# Antibody Fv variants against RutC family protein PM1466

Sequence of the target, RutC family protein PM1466: MTKVIHTDNAPAAIGPYVQAVDLGNMLLTSGQIPVNPKTGEVPADIVAQARQSLENVKAIVEQAGLQVANIVKTTVFVKDLNDFAAVNAEYERFFKENNHPSFPARSCVEVARLPKDVGIEIEAIAVKA

Starting Fv, numbered sequentially along each chain: VH: EVQLVESGGGLVKPGGSLRLSCAASGFTFSDYRMHWVRQTPEKRLEWVATIRRDGSQQYFPDSVKGRFTISRDNAKNSLYLQMNSLRAEDTAVYYCARQPKFSYWRPDGALDVWGQGTTVTVSS VL: DIVMTQTPLSLSVTPGQPASISCKSSQRPEFEWLNGYFNWYLQKPGQSPQLLIYYLSVRASGVPDRFSGSGSGTDFTLKISRVEAEDVGVYYCMQLVQYTYTFGGGTKVEIK

Computed backbone of the complex, before any changes:
Amino acid sequence: MTKVIHTDNAPAAIGPYVQAVDLGNMLLTSGQIPVNPKTGEVPADIVAQARQSLENVKAIVEQAGLQVANIVKTTVFVKDLNDFAAVNAEYERFFKENNHPSFPARSCVEVARLPKDVGIEIEAIAVKA
Amino acid sequence: EVQLVESGGGLVKPGGSLRLSCAASGFTFSDYRMHWVRQTPEKRLEWVATIRRDGSQQYFPDSVKGRFTISRDNAKNSLYLQMNSLRAEDTAVYYCARQPKFSYWRPDGALDVWGQGTTVTVSS
Amino acid sequence: DIVMTQTPLSLSVTPGQPASISCKSSQRPEFEWLNGYFNWYLQKPGQSPQLLIYYLSVRASGVPDRFSGSGSGTDFTLKISRVEAEDVGVYYCMQLVQYTYTFGGGTKVEIK
């Protein structure tokens, strides 16, 4: 049975999608742009944006009863790959702070445009241990 | 031929203002992150400013933050540096520089193309 | 905050002899992979700086294989296996840490 995941601790869906779908053994999140769910604002700095997108993913994963350590795949969409070093550094801090045993598998790609003209969007796949 | 040509340098008094321009040619300017780097009379190189491809974000060292502004006009293939509240220590040759497109396997912050430089002298 | 110290400040080399330039960072990178954000530039007399080595050890286009770069942590080295007359100029190291580009003070290489 698929289960829709919703939390007020991540940005609400603004179209025909959900924050995540729980398949029982696997969770698939929607792409998380760096909107602060409490203020509705997007940080100007790409490092702060990376953190906000990751925190939004975390909130969704936790709502499904999982932890950041259960994330096995991420896809990172960036507007400018010259931000790779800055984004990578924050990404590594995030997973280390959240006690991930290693790092998820990852794709990182440059895109022409993201919703709200943000600099980054992150989606994740998590699995139960 | 890939080329960057700076202009707008000159003599200015302390507290004054000056605007530098950098004309780009031979490449798709809007695809590249751009920088200003200066060389002091002592021949030290100092990074001055960075601007993203689309102009959405700028970065500065503390020594010029709040005094200098970087901008670009992608339609005109031009990069600009607005320098306000100039001080004697801002005396330098100012270069514009291009950062190469991202390489996934060898990500770096290199500056692969430099202009000829334009001289700014801040003196009473 | 970050200081890049180059040694020696100047170097006088007989043609055909090796040369070595050291660059020391005041700050260890937060993560090991950040060592790849280290470059070398050469400024020949009367010219603008030009990229010589990027990503720690990769030669820029057109750079002869007598140039090699290496290092880790806080210590980085540029080696020239056989110095030629065209190698005269000032060599600068550069490191990117987050948003900040920091250059070394330069090493002047001359032929004696």

All structures and binding effects described here were computed, not measured.

## Light Q98F

Light Q98F increased predicted affinity over the starting design. Gln98, in CDR-L3, had made no stable contact, whereas Phe98 lay against Ala85, Ala86 and Ala89 on a target helix. Alanines present a low, nonpolar surface, which probably suited the aromatic ring better than a polar amide. Heavy Gln99 also gained a hydrogen bond to target Asn82, and light Tyr99 came against target Ala86. This variant became the working design.

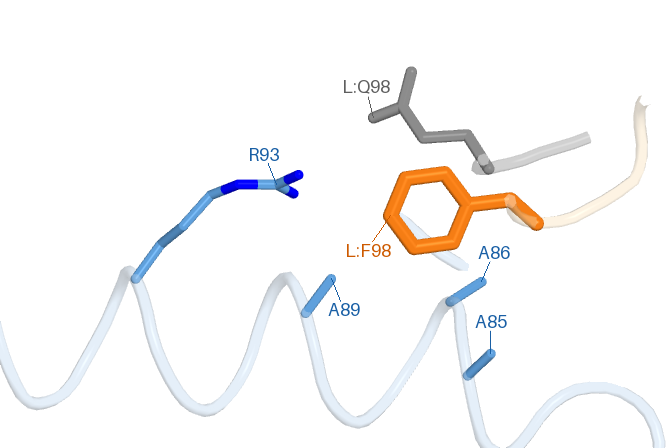
Light Q98F beside target Ala85, Ala86, Ala89 and Arg93, with the old side chain gray, the new one orange and target residues blue. These views use one predicted model apiece and draw its polar contacts as dashes; the text follows the consensus of the predictions, so the two can differ.

## Heavy Y104Q

Heavy Y104Q left predicted affinity about the same. Tyr104, in CDR-H3, had rested on target Phe84, while Gln104 found no lasting partner, and the hydrogen bond from heavy Gln99 to target Asn82 disappeared. Neither contact appeared essential, and the working design kept Tyr104.

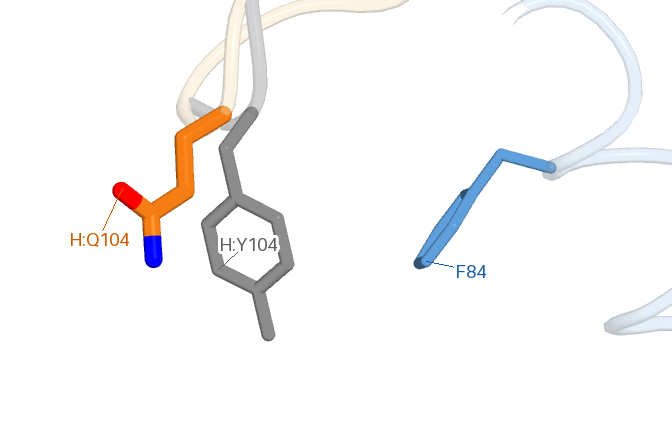
Heavy Y104Q beside target Phe84.

## Heavy F102P / light Y99L

The heavy F102P / light Y99L design was predicted to bind far worse than the working design. Heavy Phe102, in CDR-H3, had covered target Leu81 and Phe84. Light Tyr99, in CDR-L3, had contacted target Ile46 and Ala86 and hydrogen-bonded to Asp83. The variant could not be placed reliably on the target. Losing either ring, losing the hydroxyl or constraining the loop with proline could have been responsible. Both mutations were dropped.

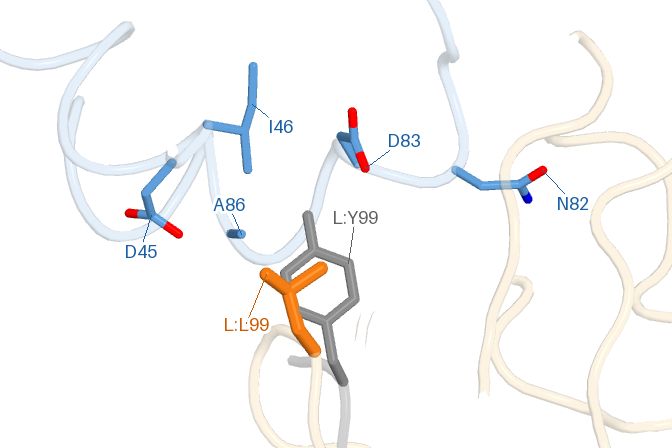
Light Y99L with target Asp45, Ile46, Asn82, Asp83 and Ala86.

## Light F31K/F98S

Predicted affinity decreased sharply with light F31K/F98S. Phe31, in CDR-L1, had lain against target Ala89, Glu92 and Arg93, next to the alanines covered by light Phe98. No dependable binding mode emerged. The two polar replacements probably removed much of the nonpolar cover from this helix, although their effects could not be separated. Neither was kept.

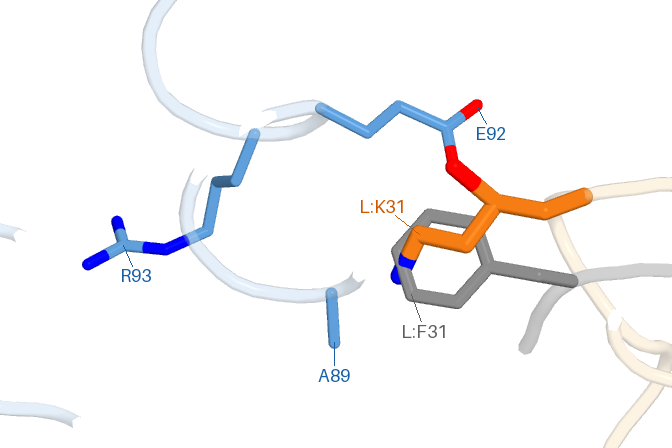
Light F31K with target Ala89, Glu92 and Arg93.

## Heavy Y104F

With heavy Y104F, the Fv was predicted to bind about as well as the working design. Phe104 retained the ring but not the steady contact that tyrosine had made with target Phe84. As with glutamine, this suggested that the contact contributed little. Tyr104 stayed.

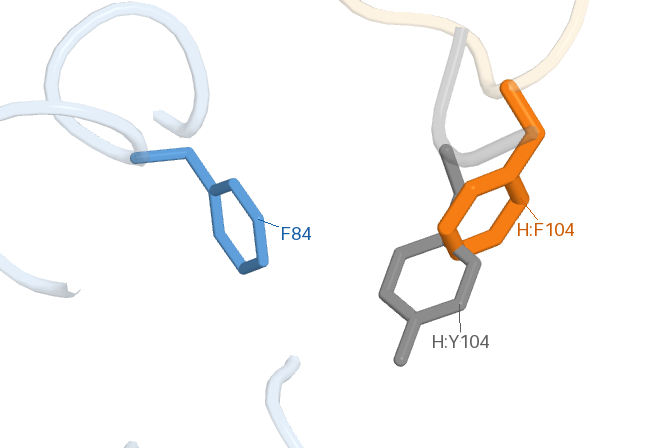
Heavy Y104F beside target Phe84.

## Light F31Y

Light F31Y was predicted to impair binding severely. The mutation added only a hydroxyl to the ring that had met target Ala89, Glu92 and Arg93, yet the modelled complex became uncertain. The site may lack room or a hydrogen-bond partner for that group. The working design retained Phe31.

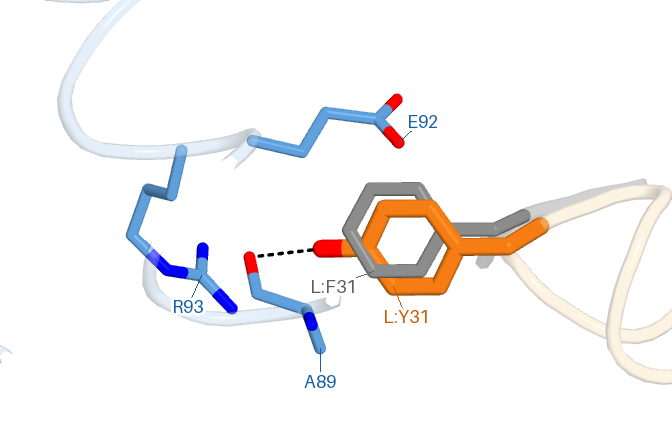
Light F31Y with target Ala89, Glu92 and Arg93.

## Light F31W

Predicted affinity was much lower with light F31W, which was also set aside. No reliable structure showed how the larger indole would meet target Ala89, Glu92 and Arg93. Together with the tyrosine result, this implied that the site depended on the size and shape of phenylalanine, beyond aromatic character alone.

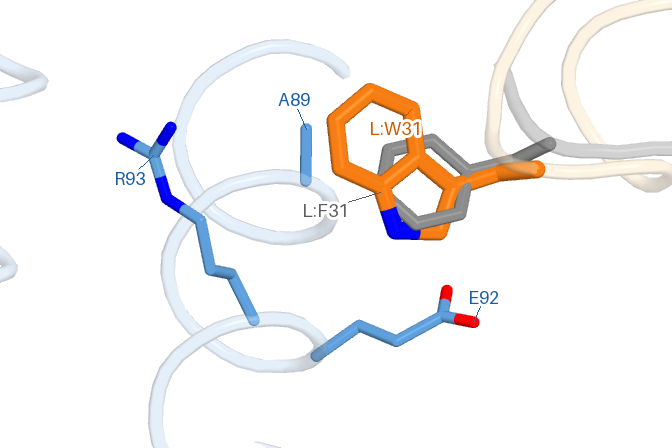
Light F31W with target Ala89, Glu92 and Arg93.

## Light E30D

Light E30D greatly decreased predicted affinity. Glu30, in CDR-L1, had formed a salt bridge with target Arg93. Aspartate keeps the charge but is one methylene shorter, so it may have fallen short of the arginine or altered the loop. The variant's placement was too uncertain to tell, and Glu30 remained.

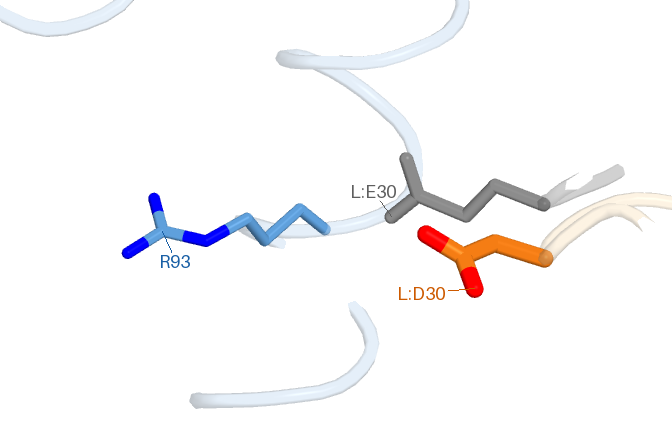
Light E30D beside target Arg93.

## Light W33Y

The light W33Y design was predicted to bind much worse. Trp33, in CDR-L1, had spanned target Ala85, Asn88 and Ala89 while donating a hydrogen bond to Glu92. Tyrosine gave no trustworthy complex, perhaps because its smaller ring could not supply both that coverage and a suitably placed donor. The mutation was discarded.

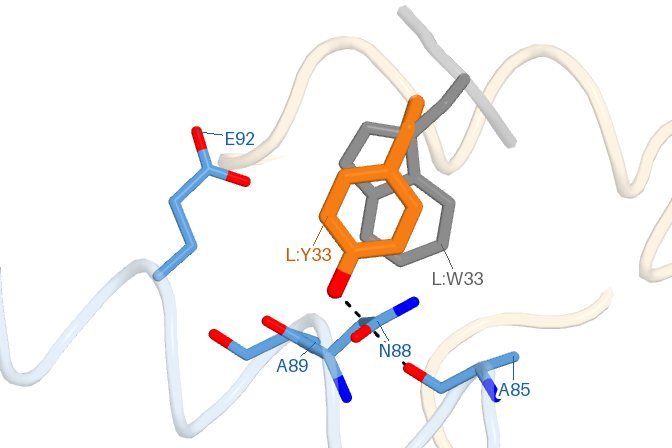
Light W33Y with target Ala85, Asn88, Ala89 and Glu92.

## Heavy R33N

Heavy R33N made little difference to predicted affinity. Arg33, in CDR-H1, had formed salt bridges with target Asp80 and Asp83 and leaned on Asn82, whereas heavy Asn33 only hydrogen-bonded to target Asn82. Heavy Gln99 lost its bond to that residue. Heavy Arg52 gained a salt bridge with target Asp80 and packing against Asp80 and Asn82, which may have compensated. The working design was unchanged.

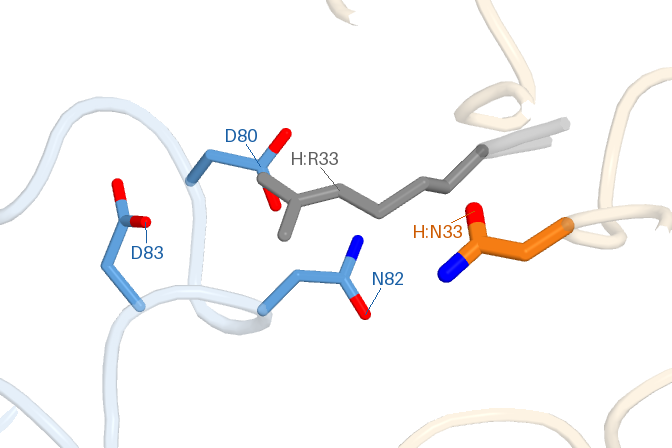
Heavy R33N with target Asp80, Asn82 and Asp83.

## Light F98I

Predicted affinity held roughly level with light F98I. Ile98 touched target Ala86 but did not reach Ala85 or Ala89 as phenylalanine had, and heavy Gln99 lost its hydrogen bond to target Asn82. A nonpolar side chain against Ala86 therefore seemed sufficient. Light Phe98 was carried forward.

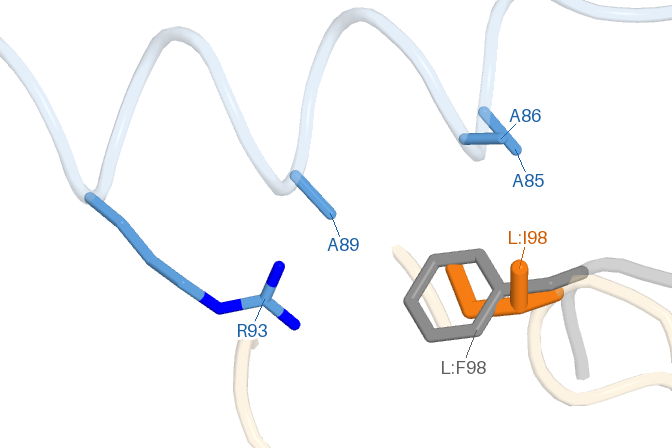
Light F98I with target Ala85, Ala86, Ala89 and Arg93.

## Heavy R33W

Heavy R33W was predicted to improve binding. In place of the arginine salt bridges, Trp33 hydrogen-bonded to target Asp80 and lay across Asp80, Asn82 and Asp83, while the bond from heavy Gln99 to target Asn82 was lost. A broad, rigid ring with its own donor apparently suited this acidic loop better than flexible arginine or small asparagine. This variant, which also carried light Q98F, became the working design.

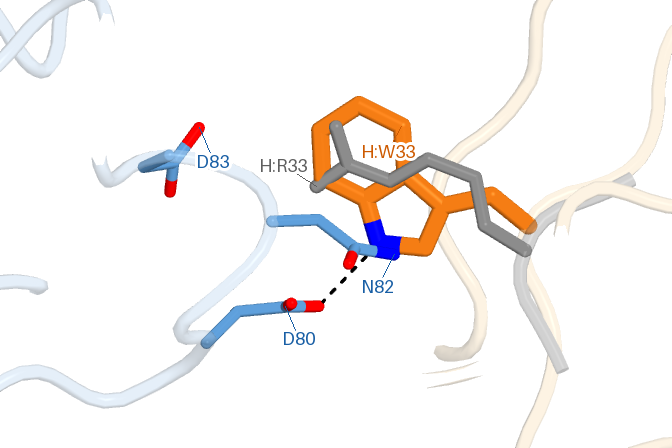
Heavy R33W with target Asp80, Asn82 and Asp83.

## Heavy Q99S / light Y99I

Predicted affinity was far lower for heavy Q99S / light Y99I. Heavy Gln99, in CDR-H3, had only grazed target Asn82, while light Tyr99 had contacted target Ile46 and Ala86 and hydrogen-bonded to Asp83. The variant had no well-defined position on the target. Loss of the tyrosine was a plausible cause, but that residue was never mutated alone. Neither mutation was retained.

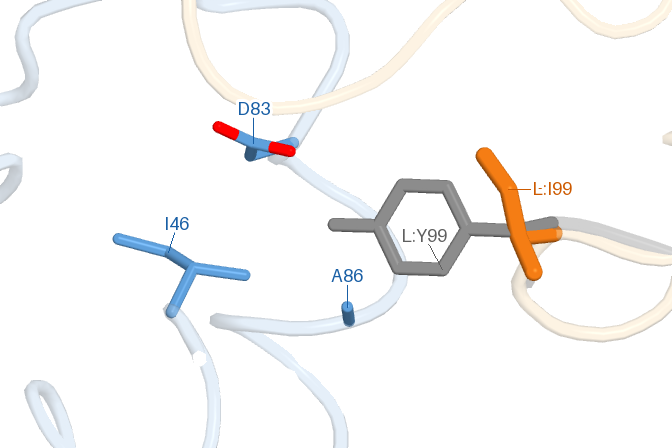
Light Y99I laid onto the earlier design's pose, with target Ile46, Asp83 and Ala86.

## Heavy P100L/G109K

Heavy P100L/G109K, both in CDR-H3, greatly increased predicted affinity. Leu100, like the proline before it, only brushed target Asn82. Heavy Gly109 had made no stable contact, but Lys109 donated a hydrogen bond to the backbone of target Asn82. Heavy Gln99 also regained its bond to that residue, and heavy Pro107 settled against target Phe84. The lysine's reach and a change in loop shape may both have helped, but neither mutation was tested separately. Both were kept.

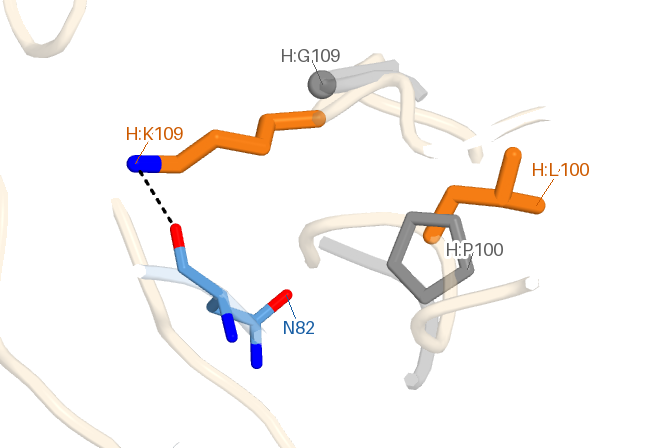
Heavy P100L/G109K beside target Asn82.

## Light Q98F with heavy R33W/P100L/G109K

The best design overall combined light Q98F with heavy R33W/P100L/G109K. It was predicted to bind far better than the starting Fv, and its interface was modelled with confidence.

Final sequence: VH: EVQLVESGGGLVKPGGSLRLSCAASGFTFSDYWMHWVRQTPEKRLEWVATIRRDGSQQYFPDSVKGRFTISRDNAKNSLYLQMNSLRAEDTAVYYCARQLKFSYWRPDKALDVWGQGTTVTVSS VL: DIVMTQTPLSLSVTPGQPASISCKSSQRPEFEWLNGYFNWYLQKPGQSPQLLIYYLSVRASGVPDRFSGSGSGTDFTLKISRVEAEDVGVYYCMQLVFYTYTFGGGTKVEIK

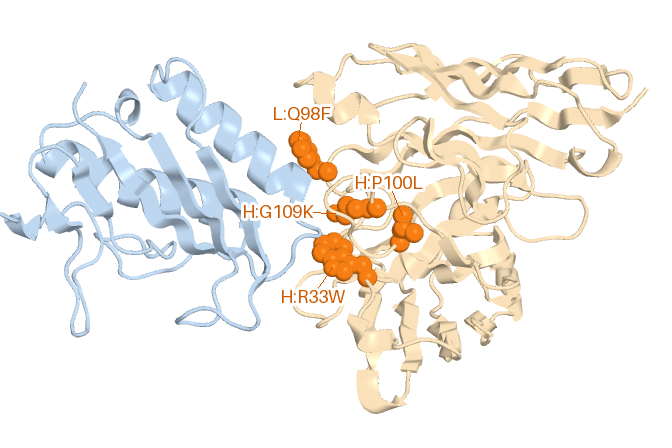
The final complex, with the target pale blue, the Fv pale orange and side chains that differ from the start as orange spheres.

Along the target helix from Ala85 to Arg93, the predictions favored nonpolar cover for the alanines and well-placed polar partners for the charged residues. Light position 98 accepted phenylalanine or isoleucine. CDR-L1 was stricter, favoring light Glu30 opposite target Arg93, light Phe31 over target Ala89 and light Trp33 bonded to target Glu92.

Around the target stretch from Asp80 to Phe84, the predictions favored tryptophan at heavy position 33 and the heavy Leu100/Lys109 pair near target Asn82. Heavy Arg52 and Arg53, neither of which was varied, supplied salt bridges in the final model, the former to target Asp83 and the latter to target Asp80 and Glu110. Heavy position 104 tolerated both replacements tried.

The predictions argued against even conservative mutations at light positions 30, 31 and 33. They also favored keeping the aromatic residues heavy Phe102 and light Tyr99, although that evidence came only from paired mutations.